The target was a Clostridium phage transcriptional regulator of the ArpU family, or possibly one domain of it.

Target sequence: MDYIREATEYLKSYSYLKGEEKELEEKIQEIEEELLNVKEIHYSDMPTGSNRNRPDDELVNTIFRLDKCKNKLDSMREDMKKIVLSLNKLPPYERDVLTYYYIDGIRDFSLYEKLRCSERKFYSDKAKIIRKFAIQLFGIEVIY

Starting nanobody, numbered sequentially along the chain: EVQLVESGGGLVQAGGSLRLSCVASGINFGIFAMAWYRQPPGNERDWVATIGFSGPTYADSVKGRFTVSRDNAKNTLYLQMNSLEPEDTATYYCWDNRRKIWGQGTLVTVSS

Modelled complex:
Amino acid sequence: MDYIREATEYLKSYSYLKGEEKELEEKIQEIEEELLNVKEIHYSDMPTGSNRNRPDDELVNTIFRLDKCKNKLDSMREDMKKIVLSLNKLPPYERDVLTYYYIDGIRDFSLYEKLRCSERKFYSDKAKIIRKFAIQLFGIEVIY
Amino acid sequence: EVQLVESGGGLVQAGGSLRLSCVASGINFGIFAMAWYRQPPGNERDWVATIGFSGPTYADSVKGRFTVSRDNAKNTLYLQMNSLEPEDTATYYCWDNRRKIWGQGTLVTVSS
């Protein structure tokens, strides 16, 4: 019986995921720069015939960390894609009601101006639309 | 600590243009909904523009003349104001919707 609350939390998670996506993208860029430095050390470090496993270990570790971050980023992007696809099944007004309120977190009077509706109409519509969204998202039967 | 600092205000002739900037410091909040508001002298704050999930939206009084945008790499929100009118005279404020914080404001004066 928590399907409306779970749909609401799913919508709210989009803003969190988007913030984490940006942080993870920045981390990946840092690791990619580190990878270039490790490769450069590997080339410049070998004036003799003896092999050194330490640069190769750092290279493997850096590649592993990079792959782990990229896989996490891909997973987060799939979650965000599912949210957007489910929202796009709604008519534009209904989608805007949910996205302005739950994703953008807009609570002031500009919300009603954007939607060209009264505060009372907005909250009445939102209650109906979140139930419709939950049905579409989870494929569940909502009891009225 | 998150802070918002507006700049780019000033005196401009009617029909002129200004570009306002709002720099966010302390964190990567430029990816969430951000807005511009303005407070005309002796009046309450009015909404001007928002950039969020569905892209930019504008108050009717500024549509076609103002453009909101952002550069997430620089944590900066912009407001390009064209075809300025004396009615646009106000202190312009940046608003971070997630953290519910205001900037200090930048004064725009449009003379006729």

All structures and outcomes were computed rather than measured, each effect coming from a comparison of predicted interfaces.

## Mutant 1: F53R

The first mutation, F53R, lay in CDR2 of the starting nanobody, which had no reliable binding mode from which to read contacts. Next to that design, the mutant was predicted to bind worse. It also lacked a dependable placement, leaving the decline unexplained.

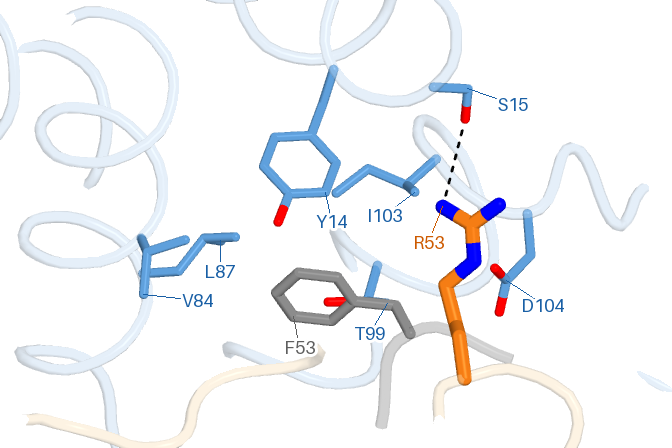
F53R near target Y14, L87, T99 and I103, with the old side chain gray, the new one orange and target residues blue. Only one of the repeated predictions is pictured each time, with dashes for its possible hydrogen bonds; the text counts only contacts that most of the models share.

## Mutant 2: N97Y

N97Y replaced a CDR3 asparagine whose contacts were likewise unknown. The change gave a far better predicted binder, which became the current lead. The nanobody now settled on the target, with Y97 against target I106. A broad aromatic ring probably covered this hydrophobic side chain better than a small amide could.

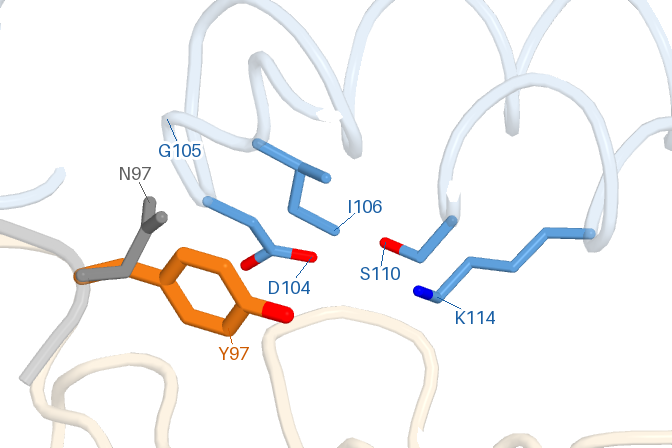
N97Y beside target G105, I106 and S110.

## Mutant 3: N28D

N28D put a negative charge in CDR1, where N28 made no consistent contact with the target. Predicted binding worsened sharply, and the mutant lost its defined placement. No broken contact accounted for this.

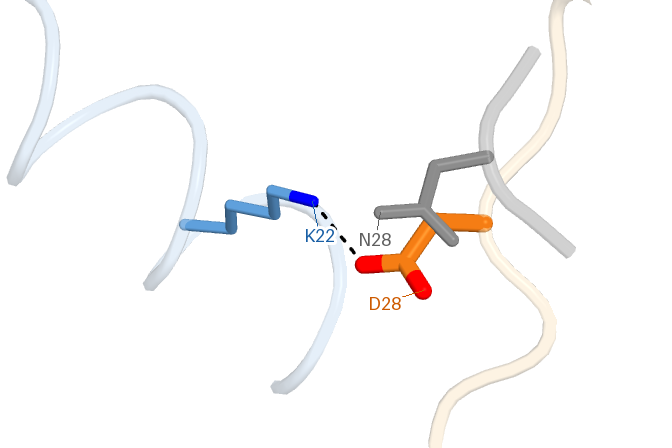
N28D with target K22.

## Mutant 4: I31V and Y97Q

I31V shortened a CDR1 residue resting on target K18, while Y97Q replaced the ring on target I106. Against the current lead, this mutant was predicted to bind far worse, with no reliable pose. Both mutations removed nonpolar surface, a plausible cause, but their effects could not be separated.

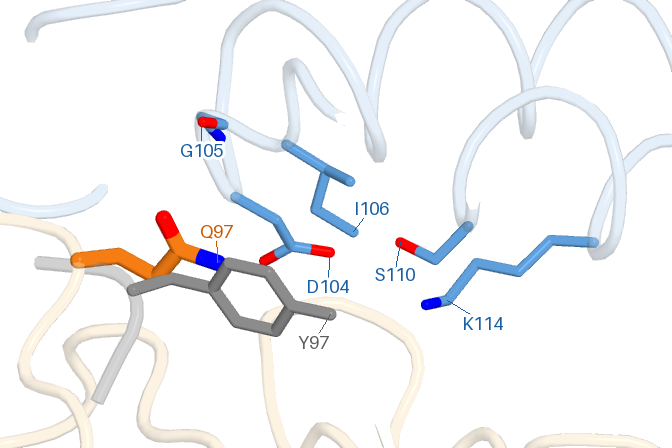
Y97Q near target G105, I106 and S110.

## Mutant 5: A33I

A33I enlarged a CDR1 alanine that lay against target D104. The result was a much poorer predicted binder that could not be placed with confidence. The branched side chain probably needed more room than the site allowed.

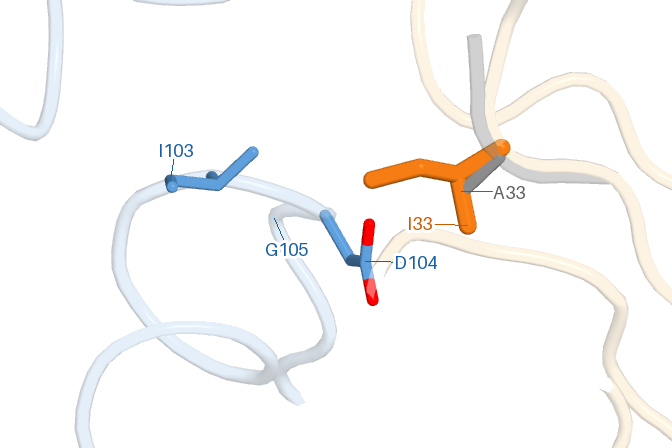
A33I, laid onto the current lead's pose, near target I103, D104 and G105.

## Mutant 6: Y97H

Y97H offered target I106 an imidazole in place of the tyrosine ring. Modelled binding fell steeply, and no clear binding mode remained. Histidine, smaller and more polar, may have covered the isoleucine too poorly.

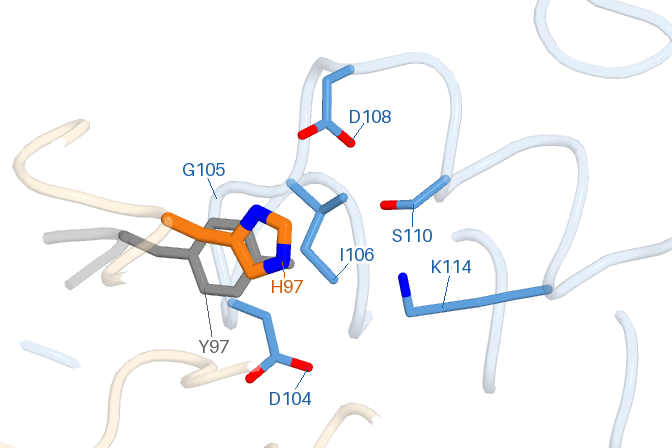
Y97H near target I106, D108 and S110.

## Mutant 7: Y97F

Y97F kept the ring that met target I106 and removed only its hydroxyl. Compared with the current lead, the mutant was expected to bind far worse, and its placement became uncertain. An aromatic ring alone thus seemed insufficient, although no hydrogen bond from Y97 had been identified to explain a need for the hydroxyl.

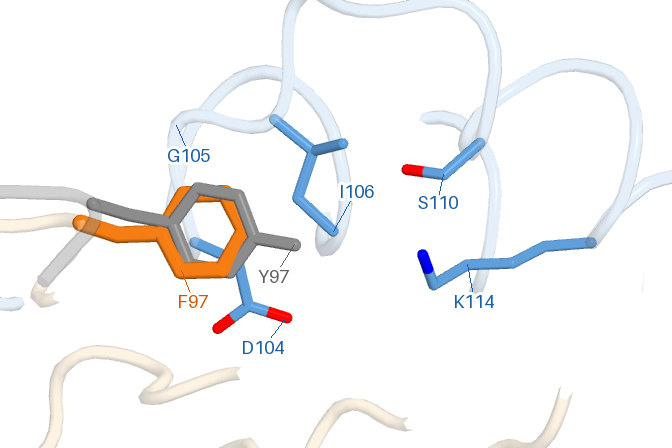
Y97F, superposed on the current lead's pose, near target I106 and S110.

## Mutant 8: N28H

N28H introduced a ring at the CDR1 position that had no regular partner on the target. It produced a much weaker predicted binder without a dependable pose. Since histidine is mostly neutral, negative charge could not explain both losses at this position.

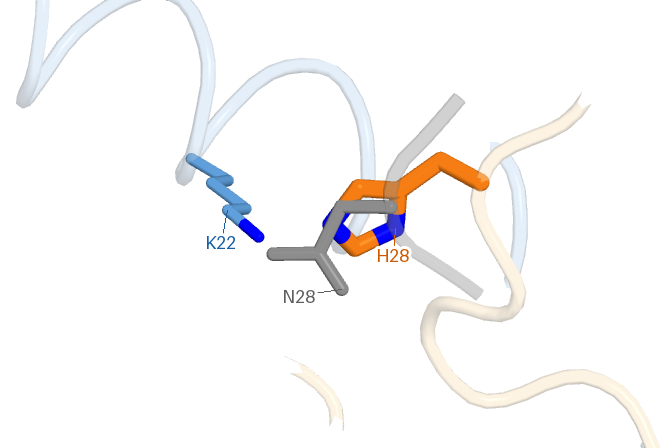
N28H with target K22.

## Mutant 9: N28T

N28T exchanged the same noncontacting asparagine for a small, branched polar residue. Computed binding worsened greatly, and the binding mode again dissolved. Asparagine may have supported the shape of CDR1, though the contacts gave no evidence on this.

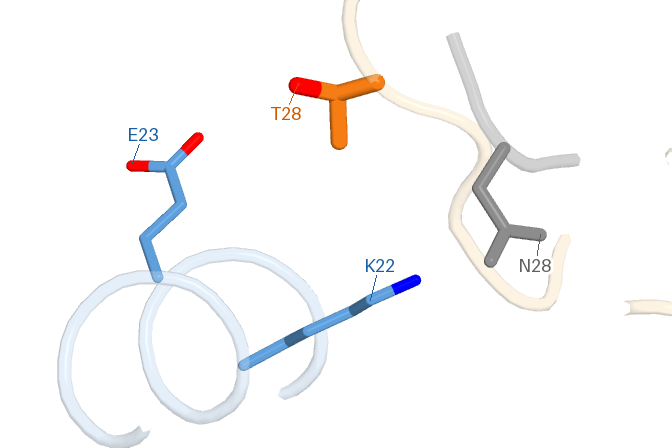
N28T, placed on the current lead's pose, with target K22 and E23.

## Mutant 10: F53R

F53R was tested again, now with Y97 present. In the current lead, F53 nestled among target Y14, L87, T99 and I103, and made a backbone hydrogen bond to target D104. Relative to that design, the mutant was predicted to bind far worse and had no trustworthy placement. This largely hydrophobic pocket probably could not compensate for burying a charge.

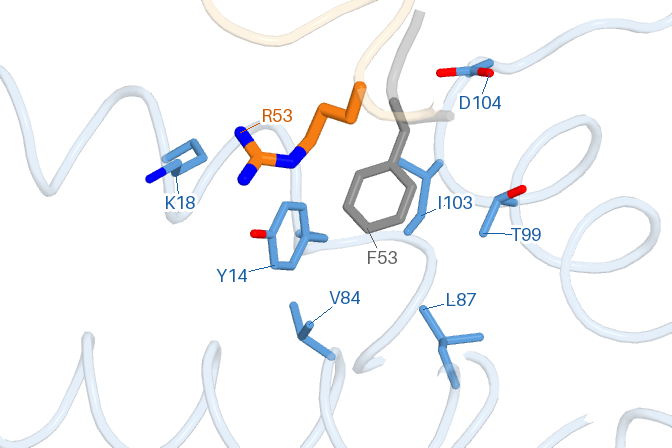
F53R, laid onto the current lead's pose, among target Y14, L87, T99 and I103.

## Mutant 11: Y97G

Y97G removed the entire side chain that lay on target I106. This made a far poorer predicted binder, lacking a settled pose. Glycine left nothing to cover the isoleucine and may also have loosened CDR3.

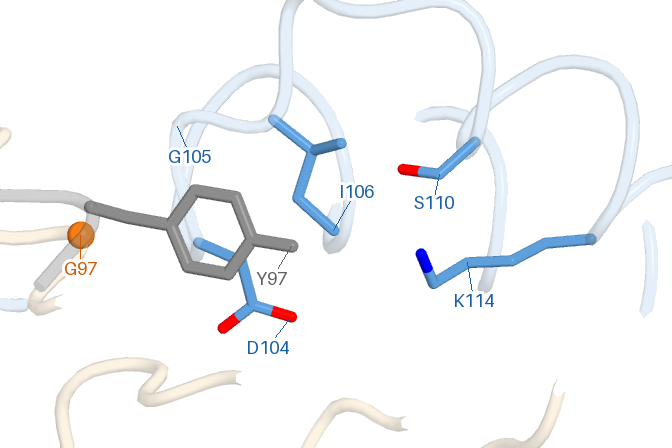
Y97G, superposed on the current lead's pose, near target G105 and I106.

## Mutant 12: T50S

T50S removed a methyl group from a CDR2 threonine that both pressed against target K114 and hydrogen bonded to it. Predicted binding improved, and the mutant became the current lead. S50 kept the hydrogen bond but gave up the packing. Elsewhere, nanobody T57 gained a hydrogen bond to K114, and nanobody W47 met target F109. The smaller residue may have let the surfaces fit more closely.

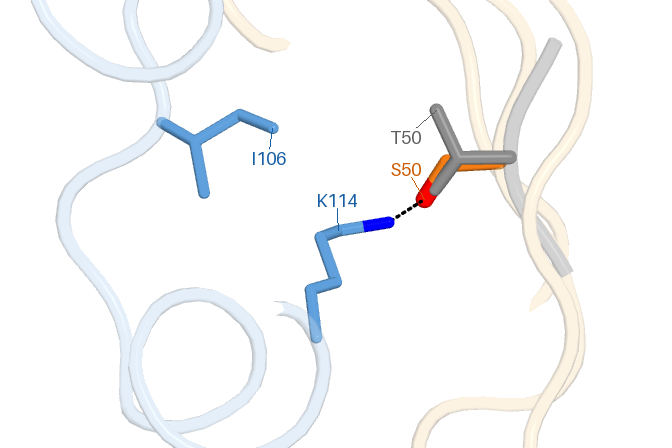
T50S with target I106 and K114.

## Mutant 13: S50T and Y97M

S50T restored threonine at the hydrogen bond to target K114, and Y97M put a flexible chain in place of the ring on target I106. Beside the current lead, the mutant was predicted to bind far worse, with no reliable placement. It differed from mutant 2, which had held a pose, only by Y97M, so methionine appeared responsible for that loss. Hydrophobicity alone seemed unable to replace tyrosine.

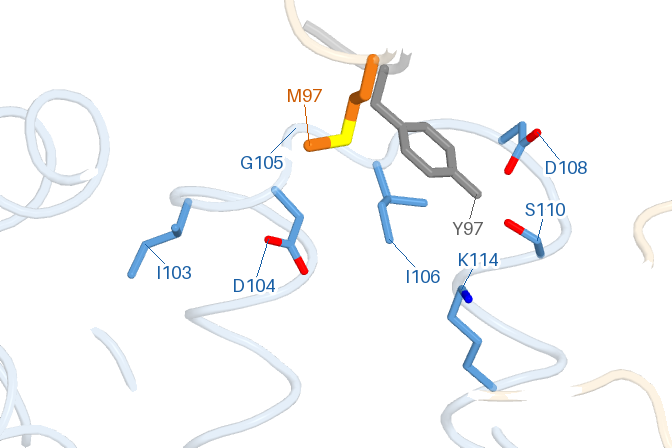
Y97M, laid onto the current lead's pose, near target I106, D108 and S110.

## Mutant 14: S50R

S50R replaced the serine bonded to target K114 with a long, positive side chain. The outcome was a much worse predicted binder whose position was uncertain. Crowding and repulsion from the lysine were both plausible causes.

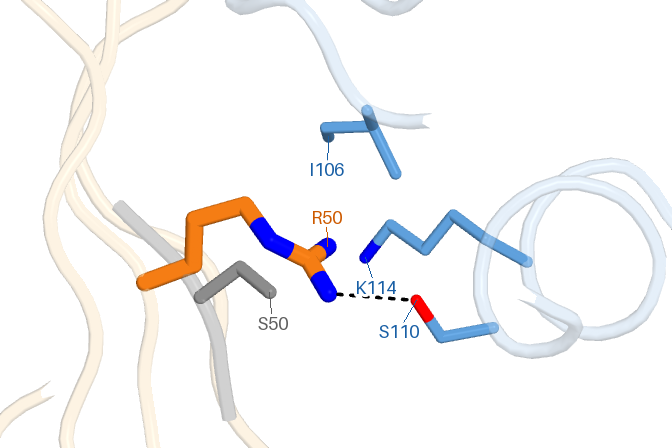
S50R near target I106, S110 and K114.

## Mutant 15: S50V

S50V substituted a small nonpolar residue for the same partner of target K114. Modelled binding dropped sharply, and no convincing pose survived. Valine resembles threonine in shape, and threonine had supported a pose, so the missing hydroxyl was the likely cause.

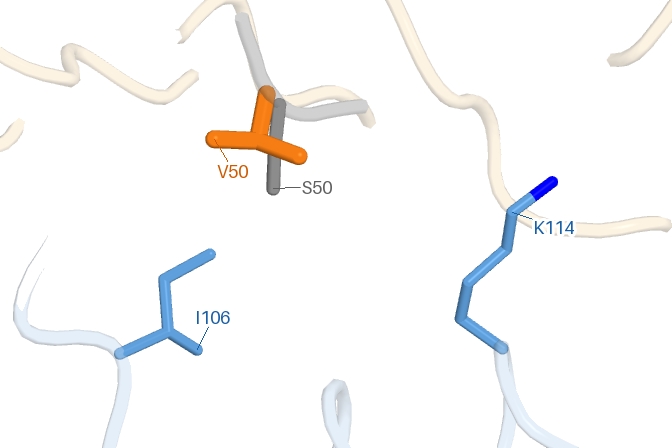
S50V with target I106 and K114.

## Mutant 16: I31Y and R98Q

I31Y enlarged the CDR1 residue now touching target S15 and K18. R98Q neutralized a CDR3 arginine that hydrogen bonded to the backbone of target K12 and Y102. Next to the current lead, this mutant was predicted to bind better, and both mutations were carried forward. Y31 lay along target K18 and G19 and formed a backbone hydrogen bond to S15, whereas Q98 had no lasting target contact. The ring may have suited the flat helix surface at the glycine, but neither mutation could be credited alone.

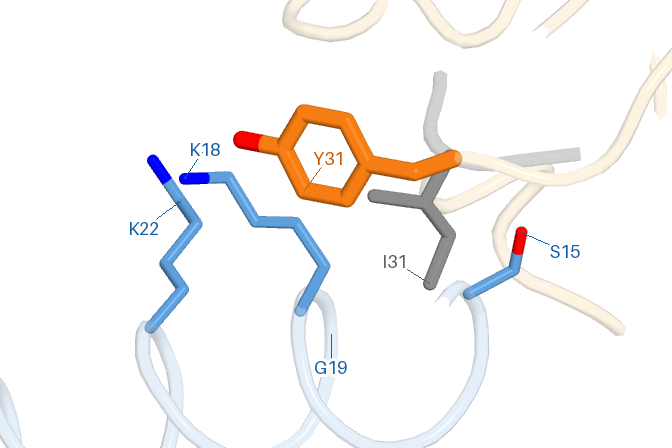
I31Y beside target S15, K18 and G19.

## Mutant 17: Y31R

Y31R replaced the tyrosine that contacted target S15, K18 and G19. It gave a worse predicted binder, and the current lead was kept. R31 still touched G19 and formed a salt bridge with target E23, but lost the S15 bond and the K18 packing. The exposed ion pair apparently did not repay those losses.

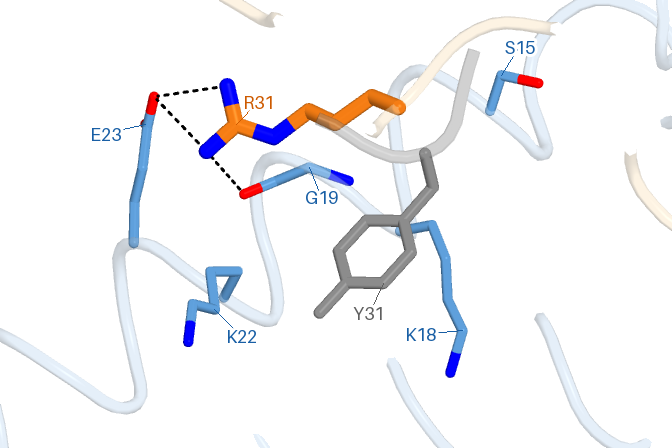
Y31R near target S15, K18, G19 and E23.

## What the predictions favored

The best design was mutant 16, carrying I31Y, T50S, N97Y and R98Q. It was predicted to bind far better than the starting nanobody, although its interface was modelled with only moderate confidence.

Final sequence: EVQLVESGGGLVQAGGSLRLSCVASGINFGYFAMAWYRQPPGNERDWVASIGFSGPTYADSVKGRFTVSRDNAKNTLYLQMNSLEPEDTATYYCWDYQRKIWGQGTLVTVSS

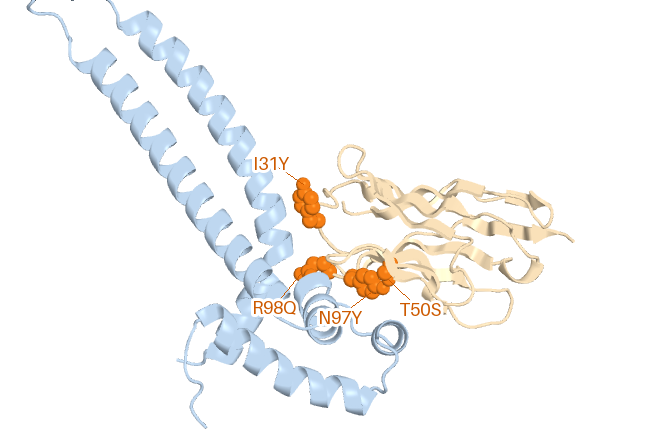
The final complex, with the target pale blue, the nanobody pale orange and side chains that differ from the start as orange spheres.

The predictions favored aromatic nanobody residues at three sites: F53 in the pocket formed by target Y14, L87, T99 and I103, Y97 on target I106, and Y31 along target K18 and G19. They also favored a small residue at nanobody position 33, against target D104, and a small hydroxyl residue at 50, preferably serine, sharing target K114 with nanobody T57.

Other modelled contacts went untested by mutation. Nanobody F32 rested on target S15 and Y16, W47 on target S110, E113 and K114, and Y37 hydrogen bonded to target D108. Nanobody D60 formed a salt bridge with target R116, although nanobody K63 brought a like charge close to it.

In the nanobody, the predictions argued against arginine at 31, 50 or 53, added bulk at 33, and loss of the hydroxyl at 50. They also disfavored every replacement tried for Y97, even phenylalanine, and for N28, despite its lack of a steady target contact.